Substitutions in a nanobody designed against a bacterial DNA repair methyltransferase

The starting design was a 121-residue nanobody modelled against the methylated-DNA--[protein]-cysteine S-methyltransferase of Dolosicoccus paucivorans. Residues are numbered sequentially along each chain, not by an antibody scheme.

Target sequence: MDRLYYETFNSPIGALYAVASHTHLYYLQPVEYSEDALYIQKLQRYQGEIRQQTTPLFLTLQRQLDDYFQQKRQRFSIPLKGVGTDFQRQVWHALTHVEYGQRSSYKQIAQQVGRPKAYQAVGSAIGKKPILILQPCHRILPLNGTLSGFSAGVQRKEYLLTLESII

Starting nanobody: QVQLVESGGGLVQAGGSLRLSCAASGFTSGPYVTHWYRQAPGKEREWVAAINSIGNSTHYADSVKGRFTISRDNAKNTVYLQMNSLKPEDTAVYYCNVRIPGPNAGISSYWGQGTQVTVSA

Computed backbone of the complex, before any changes:
């Protein structure tokens, strides 16, 4: 049984709340979003109580996030696991193919998952992604470049895009 | 205070080359990003290229990809834009912009005065 643990991390975009097993990261969001998150309730139903514990995965995640915010790292090596529908997981997986410093669109993601006209459904799935930064939804921009539609807030989206040289 | 001074603009015939410089002063250590933007008469300012503070990430607008190269010399705290195979549509004022991510998702943005590039047919 893969038990889930949680830890918090400081970052330039605020304190982040992470949930992981010993092998996979399941959740990473600002702490203010985690206490009322339906996704955390889903994880508790999936795996039971989530206990605070510093694990080797969390130590690795901390180092990689620190390097990322210092522009020393562009790719993460932490295995990810999303709990959701097959369609949600396909969308979240497609997000991981949008490279550091590149932008993409809802249309491109819809094409990648084989549903080229499902823009609203893709947008909904992107908005529900559980793992900030490592599922890089901040790189999804409309053609006019507006900074809307980011679950962690427009200010954080702007920060991540600036850090990655996209804007 | 961060200050940016662009230089290297001028008049050049189509097919020619220019090298722009953005000399920076007042920098603190830490991550930042330098951009080049340009603005043609009567047009909106458009993004051209970007390089991060380490120099390990560069990006280009499609309109200049393959013709322009952004680089940096951190010893001189200077970013360059090498512009080859220039076209009349590259005529614009070129601006250097530095964006500095800081605490609490804060971002500071600094601009130079611009340098004119004119490409004649």
């Amino acid at each position: 049984m893969d038990r889930l643990y949680y830890e918090t991390f400081n970052s330039p975009i605020g304190a982040l709340y992470a949930v992981a097993s010993h092998t996979h990261l399941y959740y990473l969001q600002p702490v203010e979003y985690s206490e009322d998150a339906l996704y955390i309730q889903k994880l508790q139903r999936y795996q039971g109580e989530i206990r605070q514990q510093t694990t080797p995965l969390f130590l690795t995640l901390q180092r990689q996030l620190d390097d990322y915010f210092q522009q020393k790292r562009q790719r993460f090596s932490i295995p990810l696991k999303g709990v959701g529908t097959d369609f949600q997981r396909q969308v979240w997986h497609a997000l991981t193919h949008v490279e550091y410093g590149q932008r993409s669109s809802y249309k491109q993601i819809a094409q990648q998952v084989g549903r080229p006209k499902a823009y609203q459904a893709v947008g909904s799935a992107i908005g529900k992604k559980p793992i900030l930064i490592l599922q890089p939804c901040h790189r999804i921009l409309p053609l006019n470049g507006t900074l809307s539609g980011f679950s962690a807030g427009v200010q954080r989206k702007e920060y991540l895009l600036t850090l990655e040289s996209i804007i | 205070q961060v200050q940016l001074v662009e230089s290297g603009g001028g008049l050049v015939q189509a097919g020619g080359s220019l090298r722009l410089s953005c000399a920076a002063s007042g920098f603190t250590s830490g991550p930042y990003v330098t951009h080049w933007y340009r603005q043609a008469p009567g047009k909106e300012r458009e993004w051209v290229a970007a390089i991060n503070s380490i120099g390990n990430s560069t990006h280009y607008a499609d309109s200049v990809k393959g013709r322009f190269t952004i680089s940096r010399d951190n010893a001189k705290n200077t970013v360059y834009l090498q512009m080859n195979s220039l076209k009349p549509e590259d005529t614009a004022v070129y601006y250097c912009n530095v964006r500095i991510p800081g605490p609490n998702a804060g971002i500071s943005s600094y601009w130079g005065q611009g340098t004119q590039v004119t490409v004649s047919a």

CDR1 and CDR2 gathered around target Q70, Q71, K72 and Q74. Nanobody V33 and H35 met the target's C-terminal tail, S165 to I167, and H59 lay against target G101. CDR3 ran along the target helix bearing Q155, E158, Y159, T162 and L163, and reached the loop at P12 and I13. Each mutant was compared with the incumbent, the best design up to that point. All structures and binding outcomes were computational estimates, drawn from scores of predicted interfaces, and none was measured.

The first mutant carried H59R in CDR2, where the histidine had packed only on target G101. It was expected to be a much stronger binder and became the incumbent. The arginine hydrogen-bonded to the G101 backbone and extended its packing to target S165 and I166, while nanobody N56 gained a hydrogen bond to target Q74. A long, flexible side chain tipped with hydrogen-bond donors probably suited the exposed backbone here.

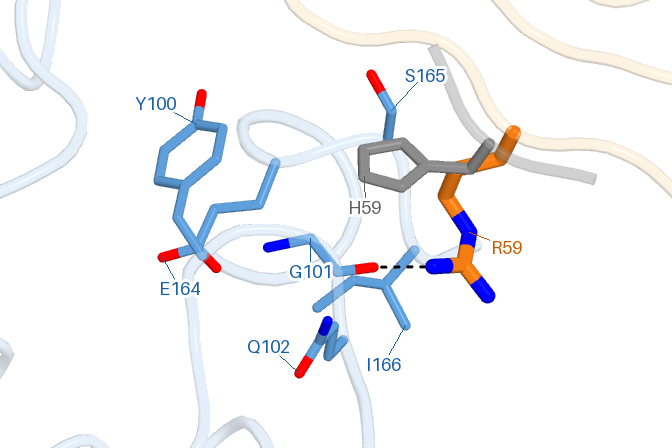
H59R near target G101, S165 and I166, with the old side chain gray, the new one orange and target residues blue. Each close-up shows one of several predicted models, with close polar atoms joined by dashes; only those that persist from model to model count as bonds in the text.

R59G removed that arginine, which touched target G101, S165 and I166. The mutant was far inferior by the score. Glycine held no lasting contact with the target, supporting the inference that reach mattered at this position.

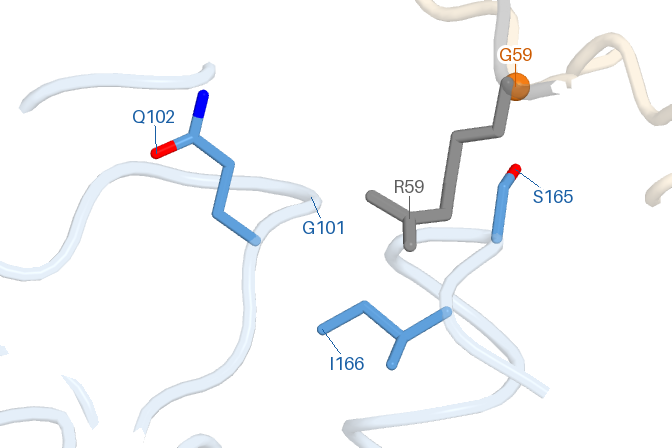
R59G beside target G101, S165 and I166.

In CDR3, R99G replaced an arginine that packed on target T162 and hydrogen-bonded to the backbone of I167. A much weaker binder was expected. The nanobody could no longer be placed reliably, perhaps because it had lost a tie between the target's helix and tail.

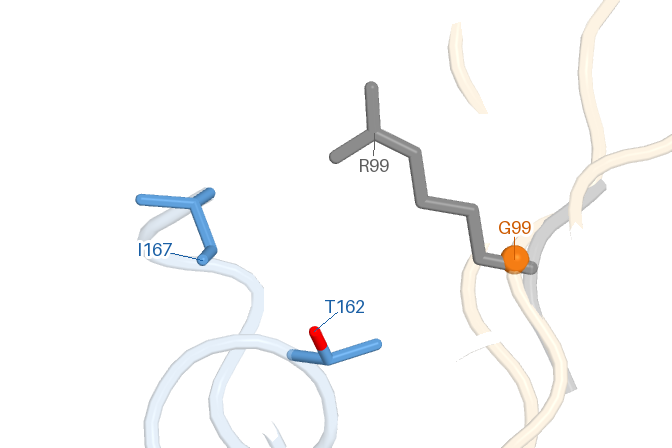
R99G, laid onto the incumbent's pose, with target T162 and I167.

A105S and G106V were introduced together in CDR3. The alanine had packed on target I13, Q155 and Y159 and made backbone hydrogen bonds to P12 and Q155, while the glycine only grazed Q155 and Y159. Superior by the score, this mutant became the incumbent. The serine kept the P12 bond and Q155 packing, and the valine just brushed Y159. Nanobody P101 gained a backbone hydrogen bond to target Y159, and N104 lost one to Q155. These contacts did not readily explain the gain, and neither substitution could be credited alone.

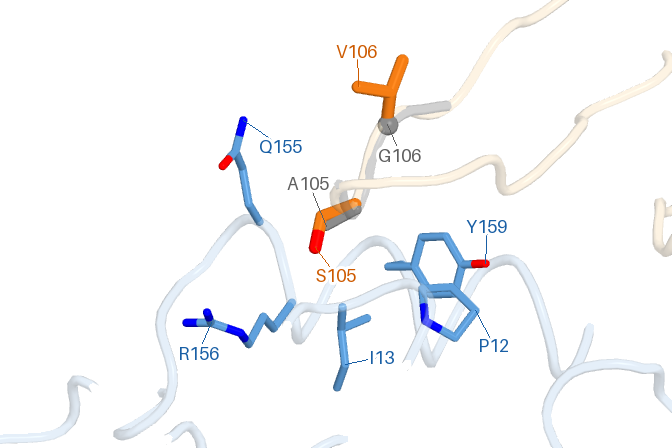
A105S and G106V with target P12, I13, Q155 and Y159.

N56G altered a CDR2 asparagine that hydrogen-bonded to the backbone of target Q71 and, through its own backbone, to Q74. The mutant was expected to be a weaker binder. Both bonds disappeared, leaving marginal contact with Q74, possibly because glycine lacked a polar side chain and loosened the loop.

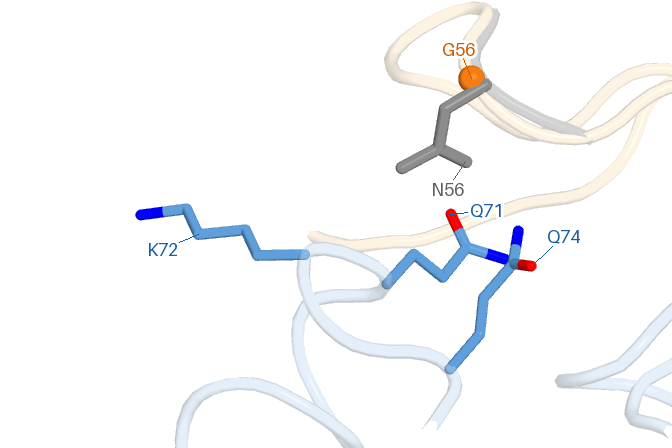
N56G near target Q71, K72 and Q74.

R59Y exchanged the arginine, by then hydrogen-bonded to the backbones of target G101 and S165 and packed on I166, for tyrosine. The result was far inferior by the score, and no dependable pose emerged. A rigid ring probably could not reproduce arginine's bonding to two separate stretches of backbone.

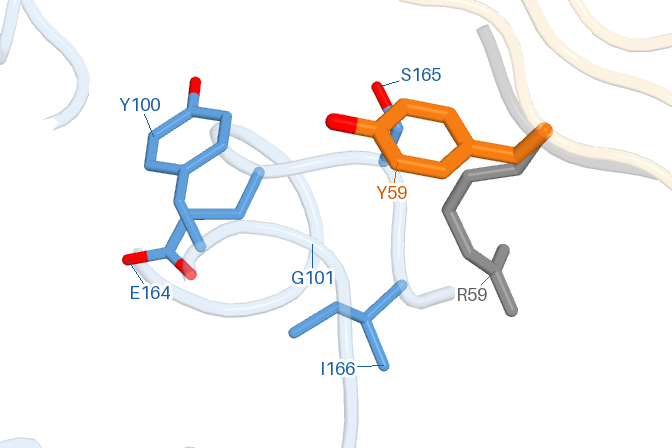
R59Y, laid onto the incumbent's pose, with target G101, S165 and I166.

N56Y put an aromatic ring in place of the asparagine bonded to target Q71 and Q74. This mutant was expected to be a much weaker binder. The tyrosine scarcely reached Q74, and nanobody I54 lost its packing on target K72, suggesting that the bulk disturbed the neighbouring loop.

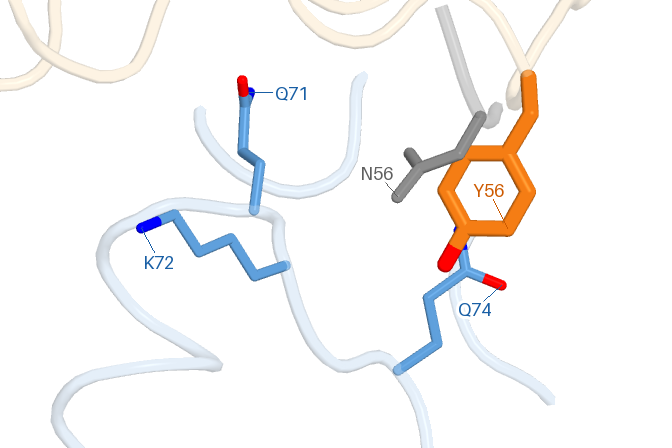
N56Y near target Q71, K72 and Q74.

N56R replaced the same asparagine, and its links to target Q71 and Q74, with a long, positively charged residue. By the score it was far inferior. The arginine settled on no target residue. It may have been too long for the close backbone bond, or repelled by target K72.

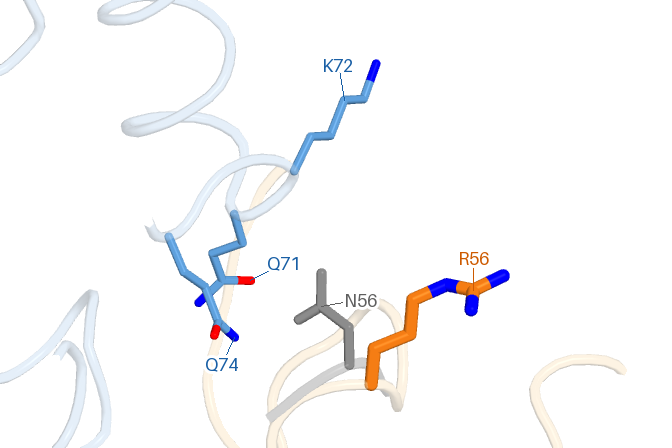
N56R near target Q71, K72 and Q74.

In CDR1, Y32D changed a tyrosine whose backbone hydrogen-bonded to target Q71. The expectation was a much weaker binder, and the predicted placement became uncertain. Aspartate could in principle make the same backbone bond, so the ring may have supported the loop, or the new charge may have been poorly tolerated.

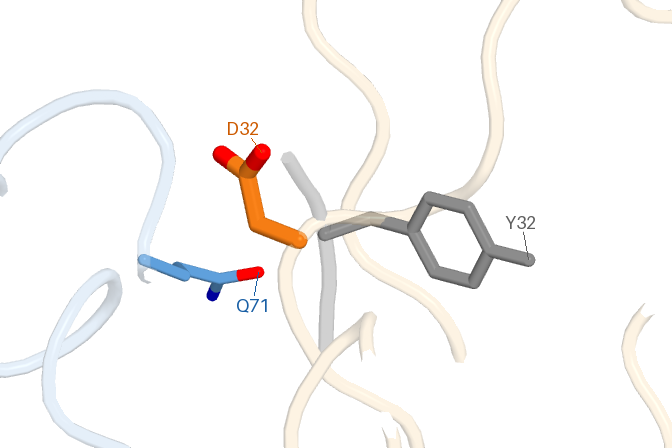
Y32D, laid onto the incumbent's pose, with target Q71.

V33M lengthened a CDR1 side chain that packed on target S165. The mutant was far inferior by the score. Methionine reached target I166 and I167 as well, but the nanobody shifted, losing the packing of P31 on target Q70 and Q71 and the bond from Y32 to Q71. The larger residue apparently gained the tail contacts at the expense of the rest of CDR1.

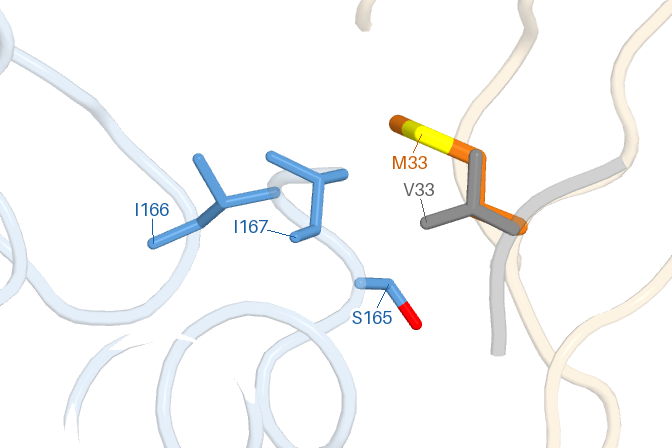
V33M with target S165, I166 and I167, the incumbent laid onto the mutant's pose.

N104S shortened a CDR3 residue that made a backbone-to-backbone hydrogen bond with target P12. It was expected to give a weaker binder. That bond survived, and nanobody P31 and S105 gained packing on target L163 and Y159, respectively. However, nanobody G102 lost its backbone bond to Y159, hinting that the asparagine had helped shape the loop.

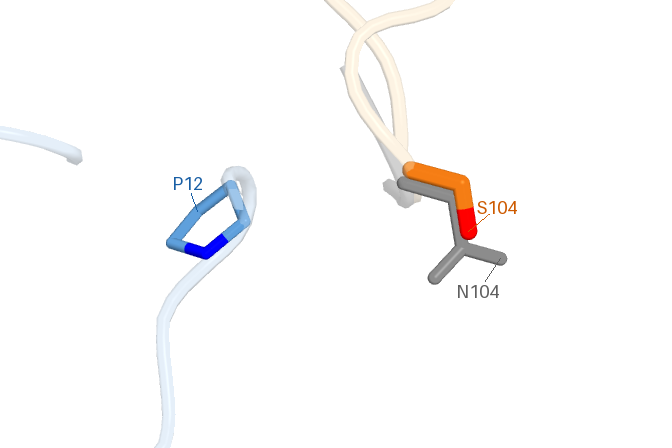
N104S beside target P12.

N56S placed a smaller polar residue at the position bonded to target Q71 and Q74. The mutant proved inferior by the score. Serine retained both hydrogen bonds, so the contacts did not account for the decline, and those bonds alone could not explain the preference for asparagine.

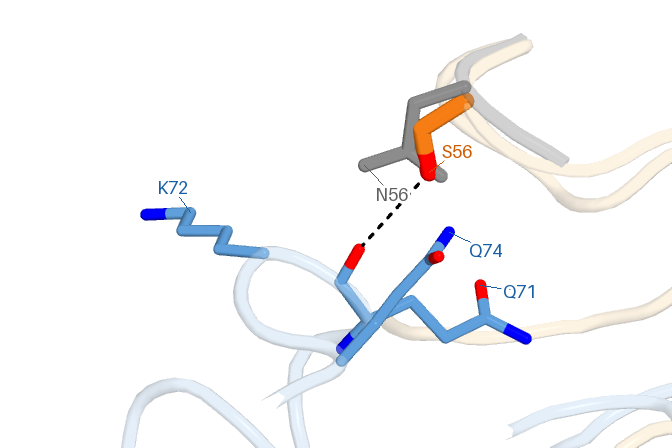
N56S near target Q71, K72 and Q74.

N52D in CDR2 was combined with G102L in CDR3. The asparagine had packed on target Q71, and the glycine's backbone had hydrogen-bonded to Y159. Together they were expected to make a weaker binder. The aspartate only skimmed Q71, and the leucine hardly met P12 and Y159. Nanobody R59 let go of target S165 and I166 and bonded to the Y100 backbone, while H35 gained packing on S165. Either substitution could have been responsible.

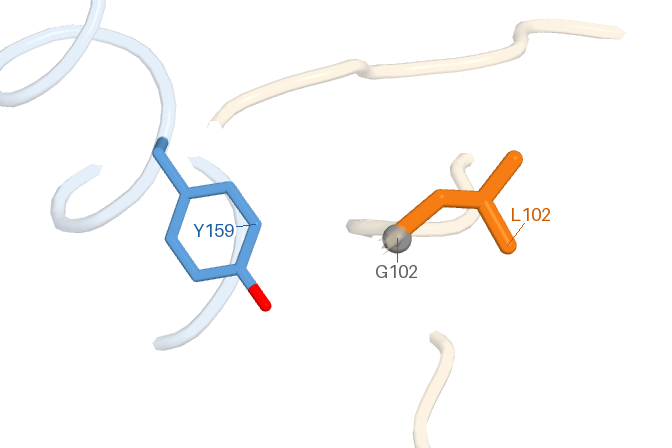
G102L beside target Y159.

V33L added one carbon to the valine resting on target S165. The mutant was far inferior by the score and had no trustworthy pose. Taken with the methionine result, this suggested little spare room against the tail.

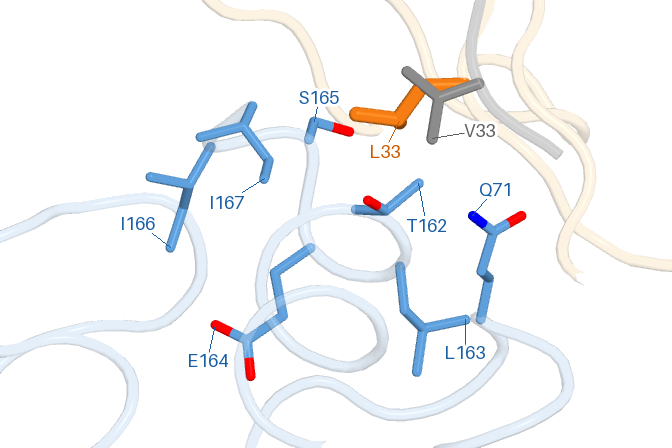
V33L, laid onto the incumbent's pose, with target Q71 and T162 to I167.

Y32F and R99P were tested as a pair, changing the tyrosine whose backbone bonded to target Q71 and the arginine packed on T162. A much weaker binder was expected, and the model found no convincing placement. Loss of the arginine may have sufficed, given R99G, but the effect of phenylalanine was not isolated.

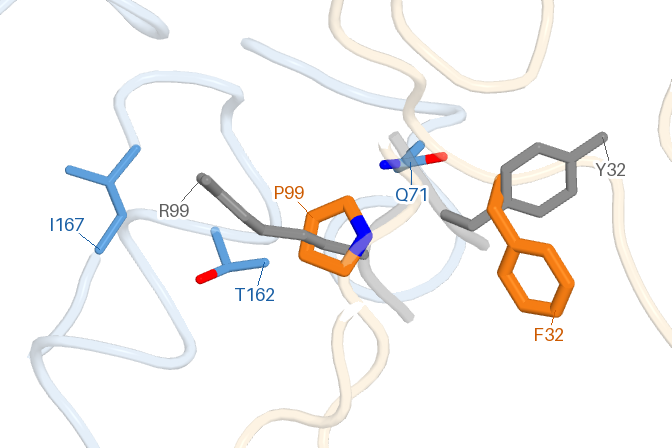
Y32F and R99P, laid onto the incumbent's pose, with target Q71, T162 and I167.

P31L replaced the CDR1 proline packed on target Q70 and Q71. The score placed it far below the incumbent. Leucine packed on Q71 and made a backbone hydrogen bond to it, but lost Q70. Nanobody Y32 traded its backbone bond to Q71 for a side-chain one, and V33 gained packing on target I167, while S53 and H35 lost their bonds to Q71 and I167, respectively. Proline's rigidity may have kept this network aligned.

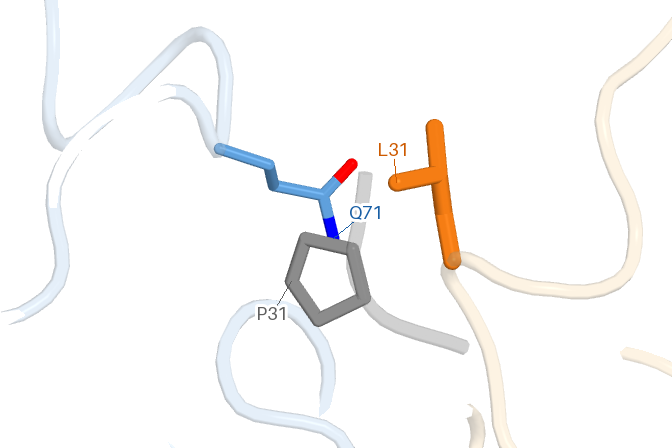
P31L beside target Q71, the incumbent laid onto the mutant's pose.

P101L replaced a CDR3 proline that packed on target Y159, T162 and L163 and made a backbone hydrogen bond to Y159. The mutant was expected to be a stronger binder and became the incumbent. Leucine lost the hydrogen bond but packed on all three residues, and nanobody S105 gained packing on target Y159. The larger aliphatic side chain probably fitted this mostly nonpolar helix face more fully.

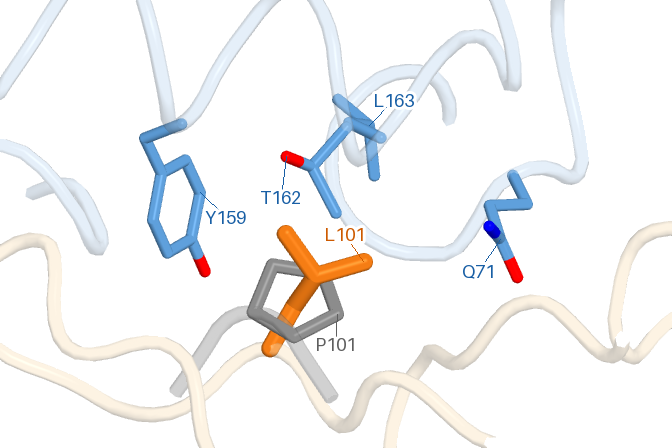
P101L with target Y159, T162 and L163.

The best design overall thus carried H59R, P101L, A105S and G106V. It was far superior to the starting design by the score, and its interface was predicted with confidence.

Final nanobody: QVQLVESGGGLVQAGGSLRLSCAASGFTSGPYVTHWYRQAPGKEREWVAAINSIGNSTRYADSVKGRFTISRDNAKNTVYLQMNSLKPEDTAVYYCNVRILGPNSVISSYWGQGTQVTVSA

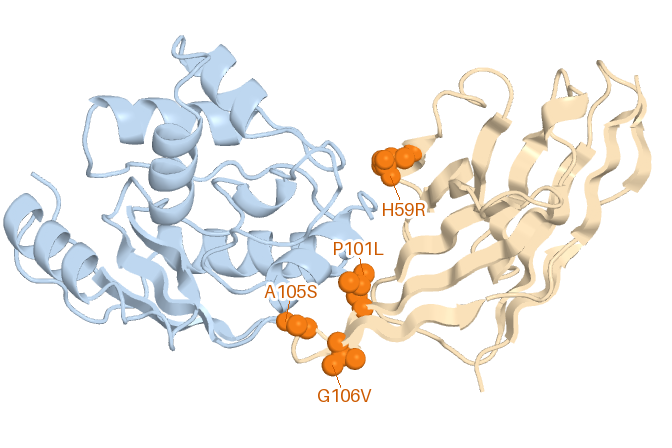
The final complex, with the target pale blue, the nanobody pale orange and the side chains that differ from the start as orange spheres.

The predictions favored a binder that held three parts of this target together. Around target Q71 and Q74, they favored a close hydrogen-bonding and packing network from nanobody P31, Y32, N52, S53, I54 and N56, with proline preferred at 31 and asparagine preferred at 56 over both smaller and larger residues. At the target's tail, they favored the long, hydrogen-bond-donating arginines at 59 and 99, which reached the backbones of S165 and I167, and a compact valine at 33. On the helix face of target Y159, T162 and L163, they favored aliphatic packing from nanobody L101, alongside I107. The backbones of nanobody G102, N104 and S105 bonded to target Y159 and P12, and S105 and V106 were supported only as a pair. The changes to avoid, by these predictions, were removing either arginine, enlarging residue 33 or 56, putting leucine at 31 or aspartate at 32, and accepting new local contacts that cost the hydrogen bonds to target Q71.